# Shaping a nanobody against a BRO1 domain-containing protein

The target was a BRO1 domain-containing protein from Heracleum sosnowskyi, possibly just one domain of it, and the binder was a 116-residue nanobody.

Target sequence: MLLHLRSSSQHVRTDSEEATAPSNVASLNEHTEINWHHVQFKTTLFLAEACGRYAAQLYDKKEFGEEIAWLKKGIDALHEARKSFSKGTAHQILDAFNTSESNLKYKLERAMKENDQVYRMRVPDKEMDFPESFLALEGH

Starting nanobody: QVQLQESGGGLVQAGGSLRLSCVASGRSSRLLQVVWFRQAPGKERKFVAAIQGSITDYAESVKGRFTISRDNAKNTVHLQMNSLKPEDTAVYYCHSLLLSTLLPYWGKGTQVTVSS

Computed backbone of the complex, before any changes:
């Protein structure tokens, strides 16, 4: 999940940070007993945030319908993943989901208002892929 | 819509091998994470193996016997199961996030039965 972030962080880290572990993999203590549900939640969070970043690029390109669609996609991903939350789900993950969802909903509300009042562009409802170059998720 | 499909289950004698596969039906969407779980009758689902990018992980009970791998050209994840034991008898499920939807999906499961 965080191989990209891990590689980027370690590239800039000092020796003292390496000695204290790159705890940006971040949960190394938690990874000694890997909970793959938590790994999947962190991946979903990363992808939802990527939806927000990609939507901002679409706004800059005046692709206002696509902007809305990508914001909805990120929100839907967070919402669906919440259905799998349990008492054992880490509080930090729950808080990150709440923050990400609130940020995306705020952006969506603005985008929909502008589109309804000004642009009137069609909002795609088809599934869409990120451009491959936009995501470095899998750490090639 | 999108469905994960497991295949490769069946009946095998102890010591034998099976190779399970997991694909997404109806599209060429990339499987981002794949986790195999198994469920014996009357038991909860238990983790078996996972792959994300180049990182793999295994339950202790299957280490050295099972190998998870990814065929990017076919967008398929495999679970090679060697030296099978009766304790490996279960329905095996794949669970994955798909790039096209950013949503998690479960397959319907494939039965693996290991006779002694």
């Amino acid at each position: 999940m965080l191989l990209h972030l891990r590689s980027s962080s370690q590239h800039v880290r000092t020796d003292s940070e390496e000695a204290t572990a790159p705890s940006n993999v971040a949960s190394l203590n938690e990874h000694t007993e890997i909970n793959w549900h938590h790994v999947q939640f962190k991946t979903t969070l990363f992808l939802a945030e990527a939806c927000g970043r990609y939507a901002a690029q679409l706004y800059d390109k005046k692709e206002f319908g696509e902007e809305i669609a990508w914001l909805k996609k990120g929100i839907d991903a967070l919402h669906e993943a919440r259905k799998s939350f349990s008492k054992g789900t880490a509080h930090q993950i729950l808080d990150a989901f709440n923050t990400s969802e609130s940020n995306l909903k705020y952006k969506l509300e603005r985008a929909m208002k502008e589109n309804d009042q000004v642009y009137r562009m069609r909002v795609p409802d088809k599934e869409m892929d990120f451009p491959e170059s936009f995501l470095a998720l899998e750490g090639h | 819509q999108v469905q994960l499909q497991e295949s490769g289950g069946g009946l095998v004698q102890a010591g034998g091998s099976l190779r399970l596969s997991c694909v997404a039906s109806g599209r060429s969407s990339r499987l981002l994470q794949v986790v195999w779980f198994r469920q014996a009758p009357g038991k909860e689902r238990k983790f078996v193996a996972a792959i994300q990018g180049s990182i793999t992980d295994y339950a202790e009970s299957v280490k050295g016997r099972f190998t998870i791998s990814r065929d990017n050209a076919k967008n398929t994840v495999h679970l090679q199961m060697n030296s099978l034991k009766p304790e490996d008898t279960a329905v095996y499920y794949c669970h994955s996030l798909l790039l096209s939807t950013l949503l998690p999906y479960w397959g319907k499961g494939t039965q693996v039965t290991v006779s002694s």

Numbering runs sequentially along each chain and follows no antibody scheme. Every structure and every effect on binding described here came from computation, not measurement.

The starting design sat against a largely helical surface. Binder residues Val35, Phe47, Ala50 and Asp57 gathered around target Trp36, while Gln33 in CDR1 hydrogen-bonded to target Gln40 and Thr43. CDR3 lay across target Leu47, Lys73 and Glu80, and the binder's Arg27 formed a salt bridge with target Glu127. Each step was built on the baseline, the best design up to that point.

## Around target Trp36 and Thr43

Step 1 tried Asp57Thr in CDR2, where the aspartate lay against target Trp36 and hydrogen-bonded to it. The variant showed essentially unchanged predicted binding, and the baseline stayed. Thr57 only grazed target Thr32, but the binder shifted, adding a hydrogen bond from Arg27 to the backbone of target Glu127 and a contact from Gln33 to target Val39. Those gains may have offset the loss.

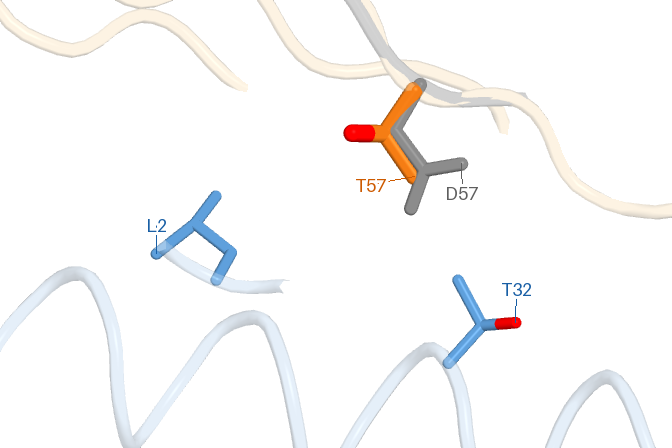
Asp57Thr near target Leu2 and Thr32, with the old binder laid onto the new pose; the old side chain is gray, the new one orange and target residues blue. Only one of the repeated predictions is pictured each time, with dashes for its possible hydrogen bonds; only those that persist from model to model count as bonds in the text.

Step 2 made Leu32Ser in CDR1, replacing a leucine that just brushed target Leu47. On this prediction, binding would be about the same, so the mutation was not kept. Ser32 skimmed target Thr43. As the binder moved, Leu99 reached target Leu47 and Gln33 lost its packing against target Gln40. The leucine at 32 apparently contributed little.

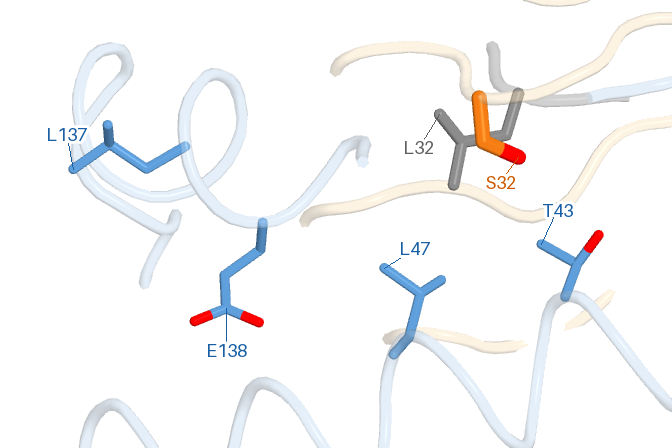
Leu32Ser with target Thr43 and Leu47.

Step 3 introduced Val35Ile, adding one carbon to a CDR1 side chain that rested on target Trp36. Carrying it, the binder was predicted to attach far more firmly, and this became the baseline. Ile35 still met Trp36, and the binder resettled so that Gln52 and Ile55 joined it there. The backbone of Leu102 gained a hydrogen bond to target Thr44, although CDR3 gave up contacts with target Glu80, Glu127 and Phe130. The extra bulk probably favored a position that enclosed the tryptophan's broad ring more fully.

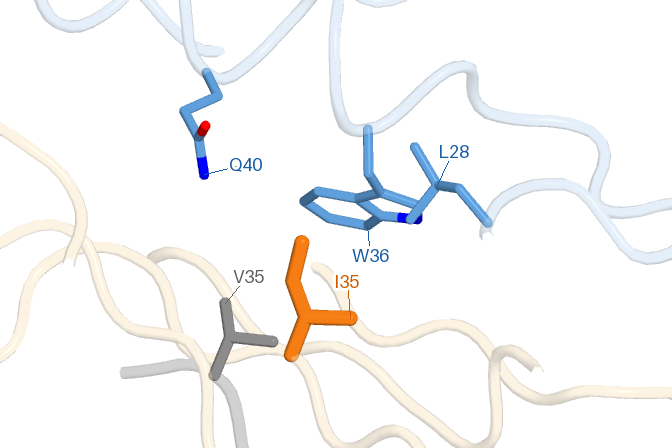
Val35Ile with target Leu28, Trp36 and Gln40.

## CDR3 and the Trp36 flank

Step 4 tested Leu103Phe in CDR3, where the leucine lay along target Ala77, Glu80 and Ala81. Predicted binding fell sharply, and the baseline held. Phe103 kept only Glu80. In the altered pose Leu102 reached target Phe130, but Arg27 lost a salt bridge to target Asp129 and Phe47 left target Thr32. In this version of the loop, the ring seemed to fit only by unseating other parts of the binder.

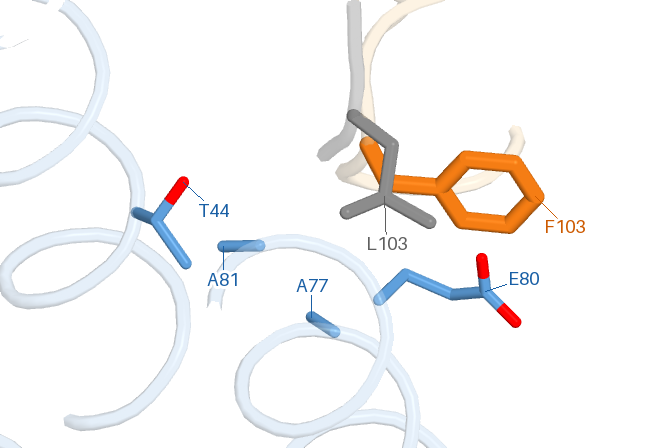
Leu103Phe with target Ala77, Glu80 and Ala81.

Step 5 made Asp57Ser. By now the aspartate touched target Thr32, Ile34 and Trp36, still hydrogen-bonding to the tryptophan. The variant showed greatly reduced binding in the model and was dropped. Ser57 made no lasting contact, and the displaced binder lost Arg27's hold on target Glu127 and Asp129 and Gln33's packing against Trp36. Since threonine had been tolerated earlier, the aspartate may have mattered more once Ile35 had reseated the binder.

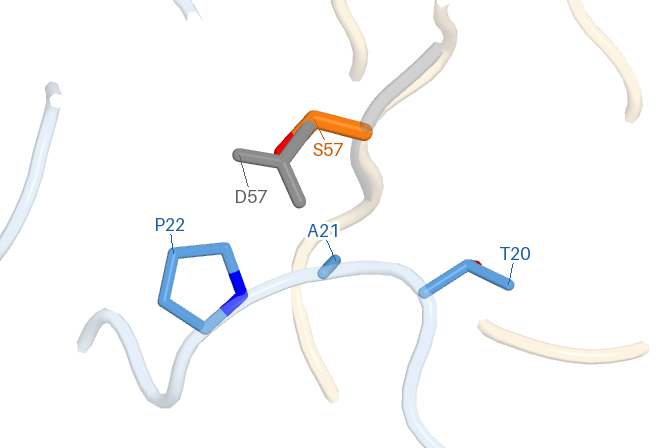
Asp57Ser near target Thr20, Ala21 and Pro22, with the old binder laid onto the new pose.

Step 6 tried Thr101Val, swapping a hydroxyl for a methyl on a CDR3 residue that only grazed target Lys73 and Ala77. On this prediction, binding would be much weaker, and the baseline remained. The model could not place the variant reliably. Such faint contacts do not explain the result, though the hydroxyl may have helped shape the loop.

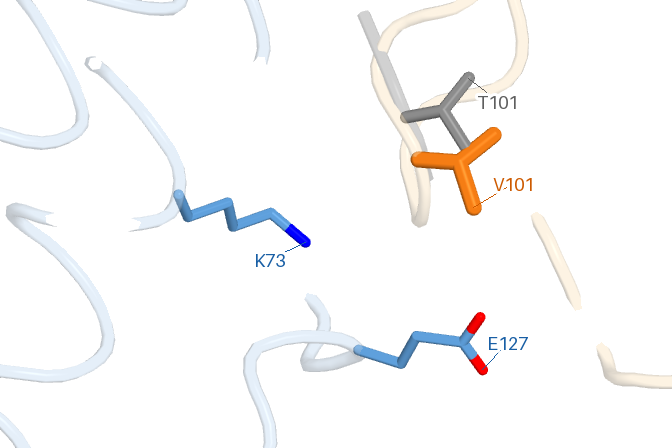
Thr101Val with target Lys73 and Glu127.

Step 7 combined Arg30His, Leu102Ile and Pro104Thr. Arg30 had brushed target Glu132 and Leu135, and Pro104 had rested on target Gln40. Leu102 had touched target Leu47, Lys73 and Ala77, with its backbone bonded to Thr44. Carrying the trio, the binder was expected to attach more firmly, and all three entered the baseline.

His30 had no stable contact, Ile102 nestled against Thr44 as well as the leucine's other partners, and Thr104 stayed on Gln40. Gln33 gained a hydrogen bond to the backbone of target Trp36, while Leu103 withdrew from target Ala77 and Ala81. Removing a proline may have let CDR3 settle differently, but no single mutation can take the credit.

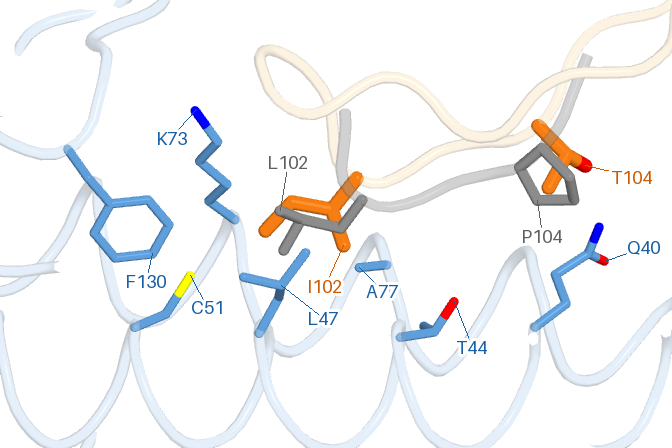
Leu102Ile and Pro104Thr with target Gln40, Thr44, Leu47, Lys73 and Ala77.

Step 8 revisited Leu103Phe, with the leucine now touching only target Glu80. This time predicted binding improved, and Phe103 joined the baseline. The binder adjusted, and the ring spread across target Asp76, Ala77 and Glu80. A flat ring can cover an alanine and the carbon stems of acidic side chains. The contrast with step 4 suggests that the intervening mutations, two of them immediate neighbors, had made room for it.

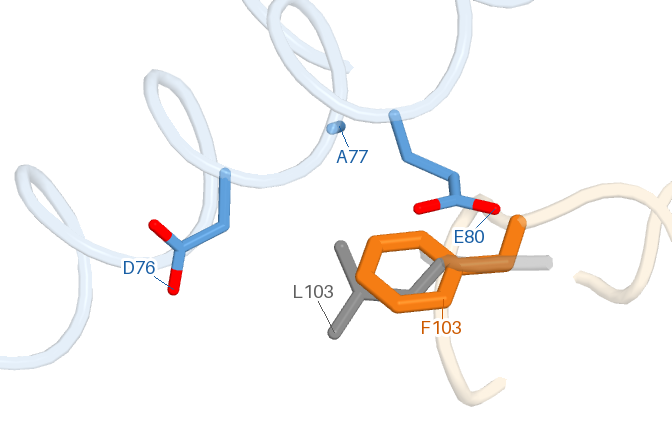
Leu103Phe with target Asp76, Ala77 and Glu80.

## The Trp36, Gln40 and Thr43 face

Step 9 brought together Ile35Ser, Gln52Phe and Thr104Ser. Ile35 and Gln52 had flanked target Trp36, Gln52 had also hydrogen-bonded to target Thr43, and Thr104 had leaned on target Gln40. The variant showed far weaker predicted binding and was discarded. No dependable arrangement emerged. Lost nonpolar bulk at 35 and a lost hydrogen bond at 52 are both plausible causes, but their effects could not be separated.

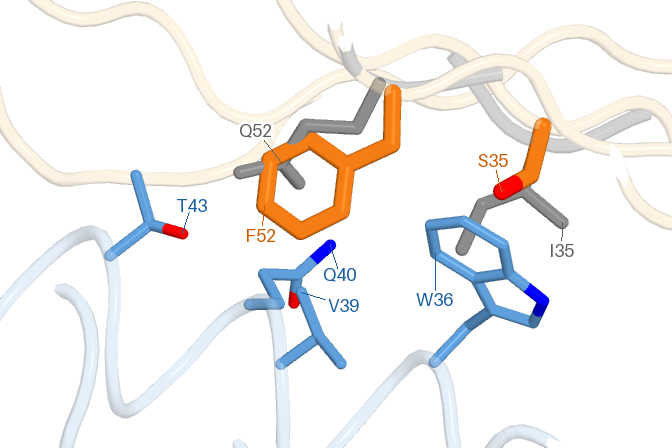
Gln52Phe and Ile35Ser with target Trp36, Gln40 and Thr43, the variant laid onto the earlier design's pose.

Step 10 grouped Arg27Val, Gln52Ser and His95Leu. Arg27 had sat near target Lys73, a like charge, while touching Glu127 and forming a salt bridge with Asp129. Gln52 had linked target Trp36 and Thr43, and His95 had hydrogen-bonded to target Gln40. On this prediction, binding would be much weaker, so the baseline stood. The binder's placement became uncertain, perhaps because several polar links were removed or shortened at once.

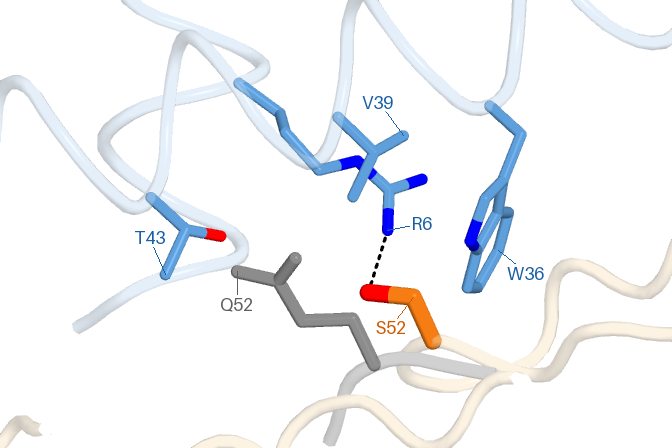
Gln52Ser with target Trp36, Val39 and Thr43.

Step 11 made Ala50Met in CDR2, where the alanine's methyl sat directly against target Trp36. Carrying methionine, the binder was predicted to attach far less firmly, and Ala50 stayed. The model found no convincing fit. The small alanine probably left space that the tryptophan needed, which a long side chain would crowd.

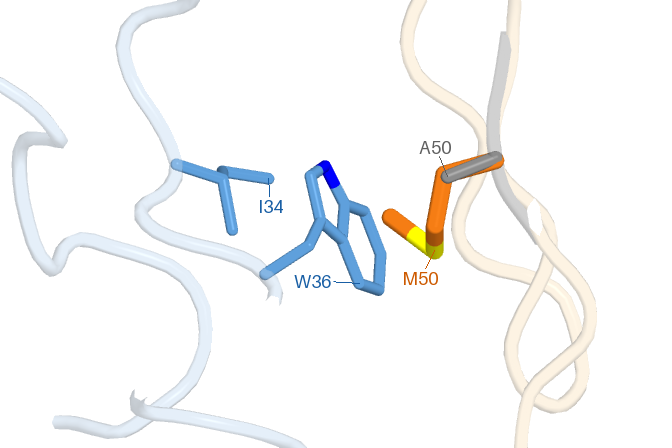
Ala50Met with target Ile34 and Trp36, the variant laid onto the earlier design's pose.

## The Leu47 patch and both ends of the site

Step 12 tried Leu99Trp in CDR3, where the leucine met target Leu47. Modelled binding dropped steeply, leaving the baseline as it was. Trp99 kept Leu47 and reached target Phe130 and Leu135, but the binder moved. Arg27 drew away from target Lys73 and Glu127, and Asp57 lost its hydrogen bond to target Thr32. The large ring likely bought local contact at the expense of the overall fit.

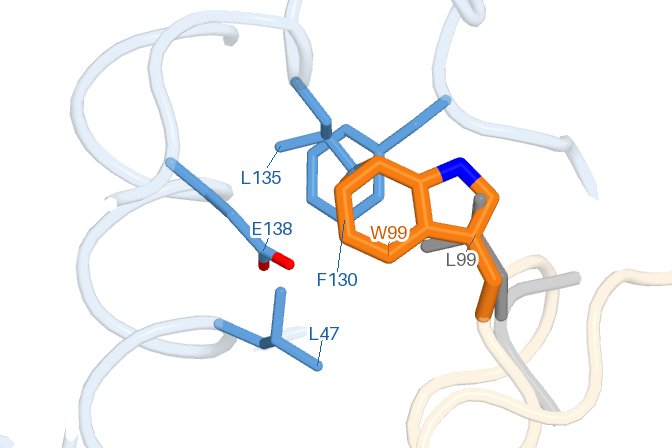
Leu99Trp with target Leu47, Phe130 and Leu135.

Step 13 was the reversal Ile102Leu, at a residue lying among target Thr44, Leu47, Lys73 and Ala77. The variant showed about the same computed binding, and Ile102 was retained. Leucine kept those partners except Thr44. Gln33 lost its bond to the backbone of target Trp36, and Leu99 left Leu47. Either branched nonpolar residue seemed to suit this patch, which argues against crediting isoleucine alone for step 7.

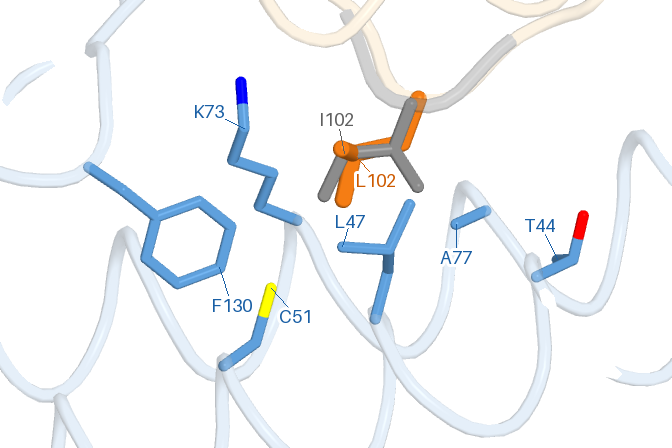
Ile102Leu with target Thr44, Leu47, Lys73 and Ala77.

Step 14 made Asp57Phe, replacing an aspartate that hydrogen-bonded to target Thr32 and Trp36 and lay against Ile34 and Trp36. On this prediction, binding would be far weaker, and the mutation was set aside. Phe57 touched target Arg6, Ile34 and Trp36 but could form neither bond. As the binder moved, Gln33 traded its hold on Trp36 for a bond to target Thr43. Nonpolar contact apparently could not replace the aspartate's polar fit in this baseline.

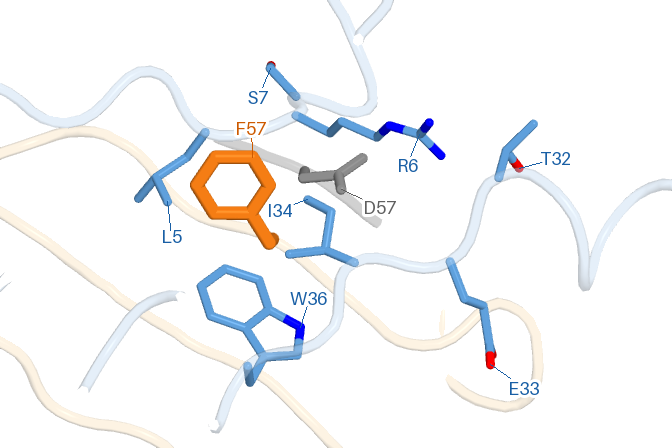
Asp57Phe with target Arg6, Thr32, Ile34 and Trp36.

Step 15 combined Ile55Tyr, Ile102Thr and Phe103Ile. Ile55 had bordered target Trp36, Ile102 had filled the patch by target Leu47, and Phe103 had covered target Asp76, Ala77 and Glu80. Carrying all three, the binder was expected to attach much less firmly, so none was kept. Its position could not be modelled with confidence. Disturbing both main nonpolar contact areas together may explain this, without singling out one mutation.

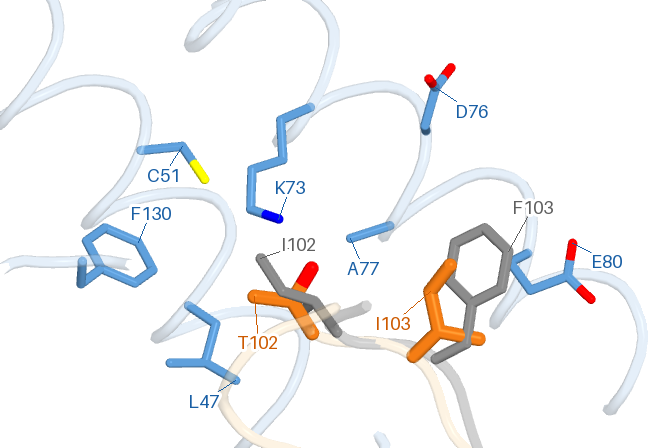
Ile102Thr and Phe103Ile with target Leu47, Lys73, Asp76, Ala77 and Glu80.

Step 16 tested Phe103Tyr, adding a hydroxyl to the ring over target Asp76, Ala77 and Glu80. Predicted binding was greatly reduced, and the baseline kept Phe103. Tyr103 touched the same residues, and Ile102 even gained target Phe130, so the contacts do not account for the drop. One possibility is that the hydroxyl was shielded from water without finding a good partner.

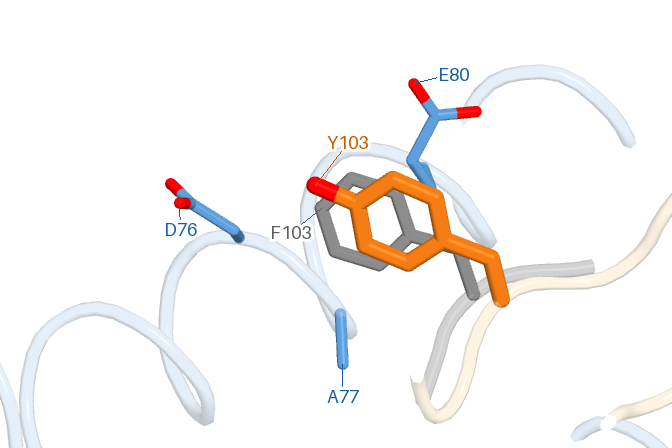
Phe103Tyr with target Asp76, Ala77 and Glu80.

Step 17 grouped Arg27Tyr, Gln33His and Asp57Met. Arg27 had paired with target Asp129, Gln33 had hydrogen-bonded to target Gln40 and the Trp36 backbone, and Asp57 had bonded to target Thr32 and Trp36. The variant showed much poorer predicted binding and was not carried forward. The model offered no trustworthy complex. As in step 10, changing several polar anchors together was a likely cause.

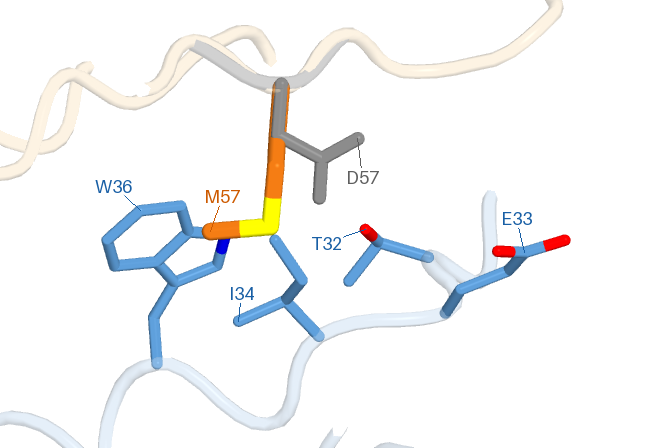
Asp57Met with target Thr32, Ile34 and Trp36, the variant laid onto the earlier design's pose.

Step 18 combined Leu32Met, Leu97Gly and Ser100Gln. Leu32 had skimmed target Thr43 and Leu47, Leu97 had pressed against Thr43, and Ser100 had bonded through its backbone to target Lys73. On this prediction, binding would be far weaker, and the baseline was unchanged. No clear binding position emerged. Glycine could have left a gap and loosened CDR3, though the other mutations may have contributed.

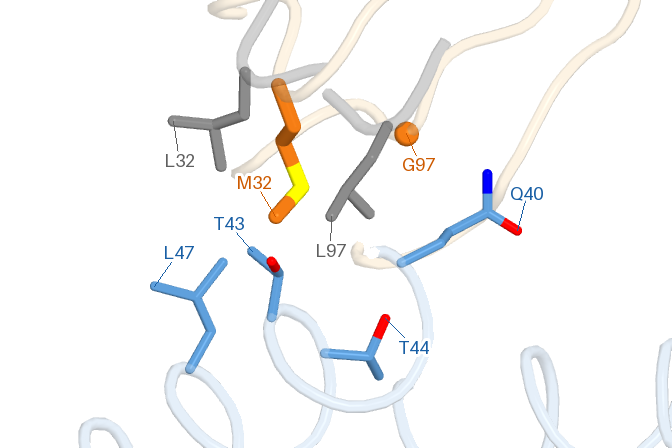
Leu32Met and Leu97Gly with target Gln40, Thr43, Thr44 and Leu47, the variant laid onto the earlier design's pose.

## What this target wants

The best design overall came from step 8 and carried Arg30His, Val35Ile, Leu102Ile, Leu103Phe and Pro104Thr. Its interface was modelled with confidence, and its predicted binding was far better than the starting design's.

Final nanobody: QVQLQESGGGLVQAGGSLRLSCVASGRSSHLLQVIWFRQAPGKERKFVAAIQGSITDYAESVKGRFTISRDNAKNTVHLQMNSLKPEDTAVYYCHSLLLSTIFTYWGKGTQVTVSS

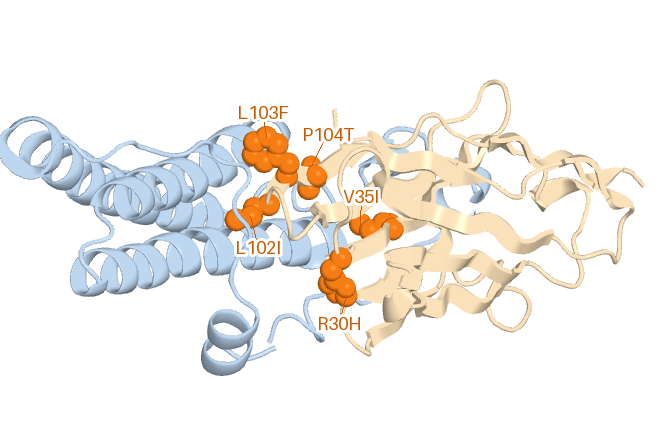
The final complex, with the target pale blue, the binder pale orange and side chains that differ from the start as orange spheres.

Above all, the predictions favored a close-fitting collar around target Trp36: isoleucine at binder position 35 and a small alanine at 50, alongside Phe47, Gln52 and Ile55. Once Ile35 was present, they preferred aspartate at 57, hydrogen-bonding to the target, over serine or phenylalanine. Binder Gln33, Gln52 and His95 supplied polar links to target Gln40 and Thr43, and Arg27 paired with target Asp129, although these four were only changed in combinations.

In CDR3, the predictions favored leucine at 99 against target Leu47, threonine at 101, and isoleucine or leucine at 102. Phenylalanine at 103 suited target Asp76, Ala77 and Glu80, but only with the step 7 mutations in place.

They argued against extra bulk at 50 or 99, valine at 101, tyrosine at 103, and replacing several anchors at once. Here, reaching more of the target was no guarantee of stronger predicted binding, especially when it pulled the binder away from contacts it already had.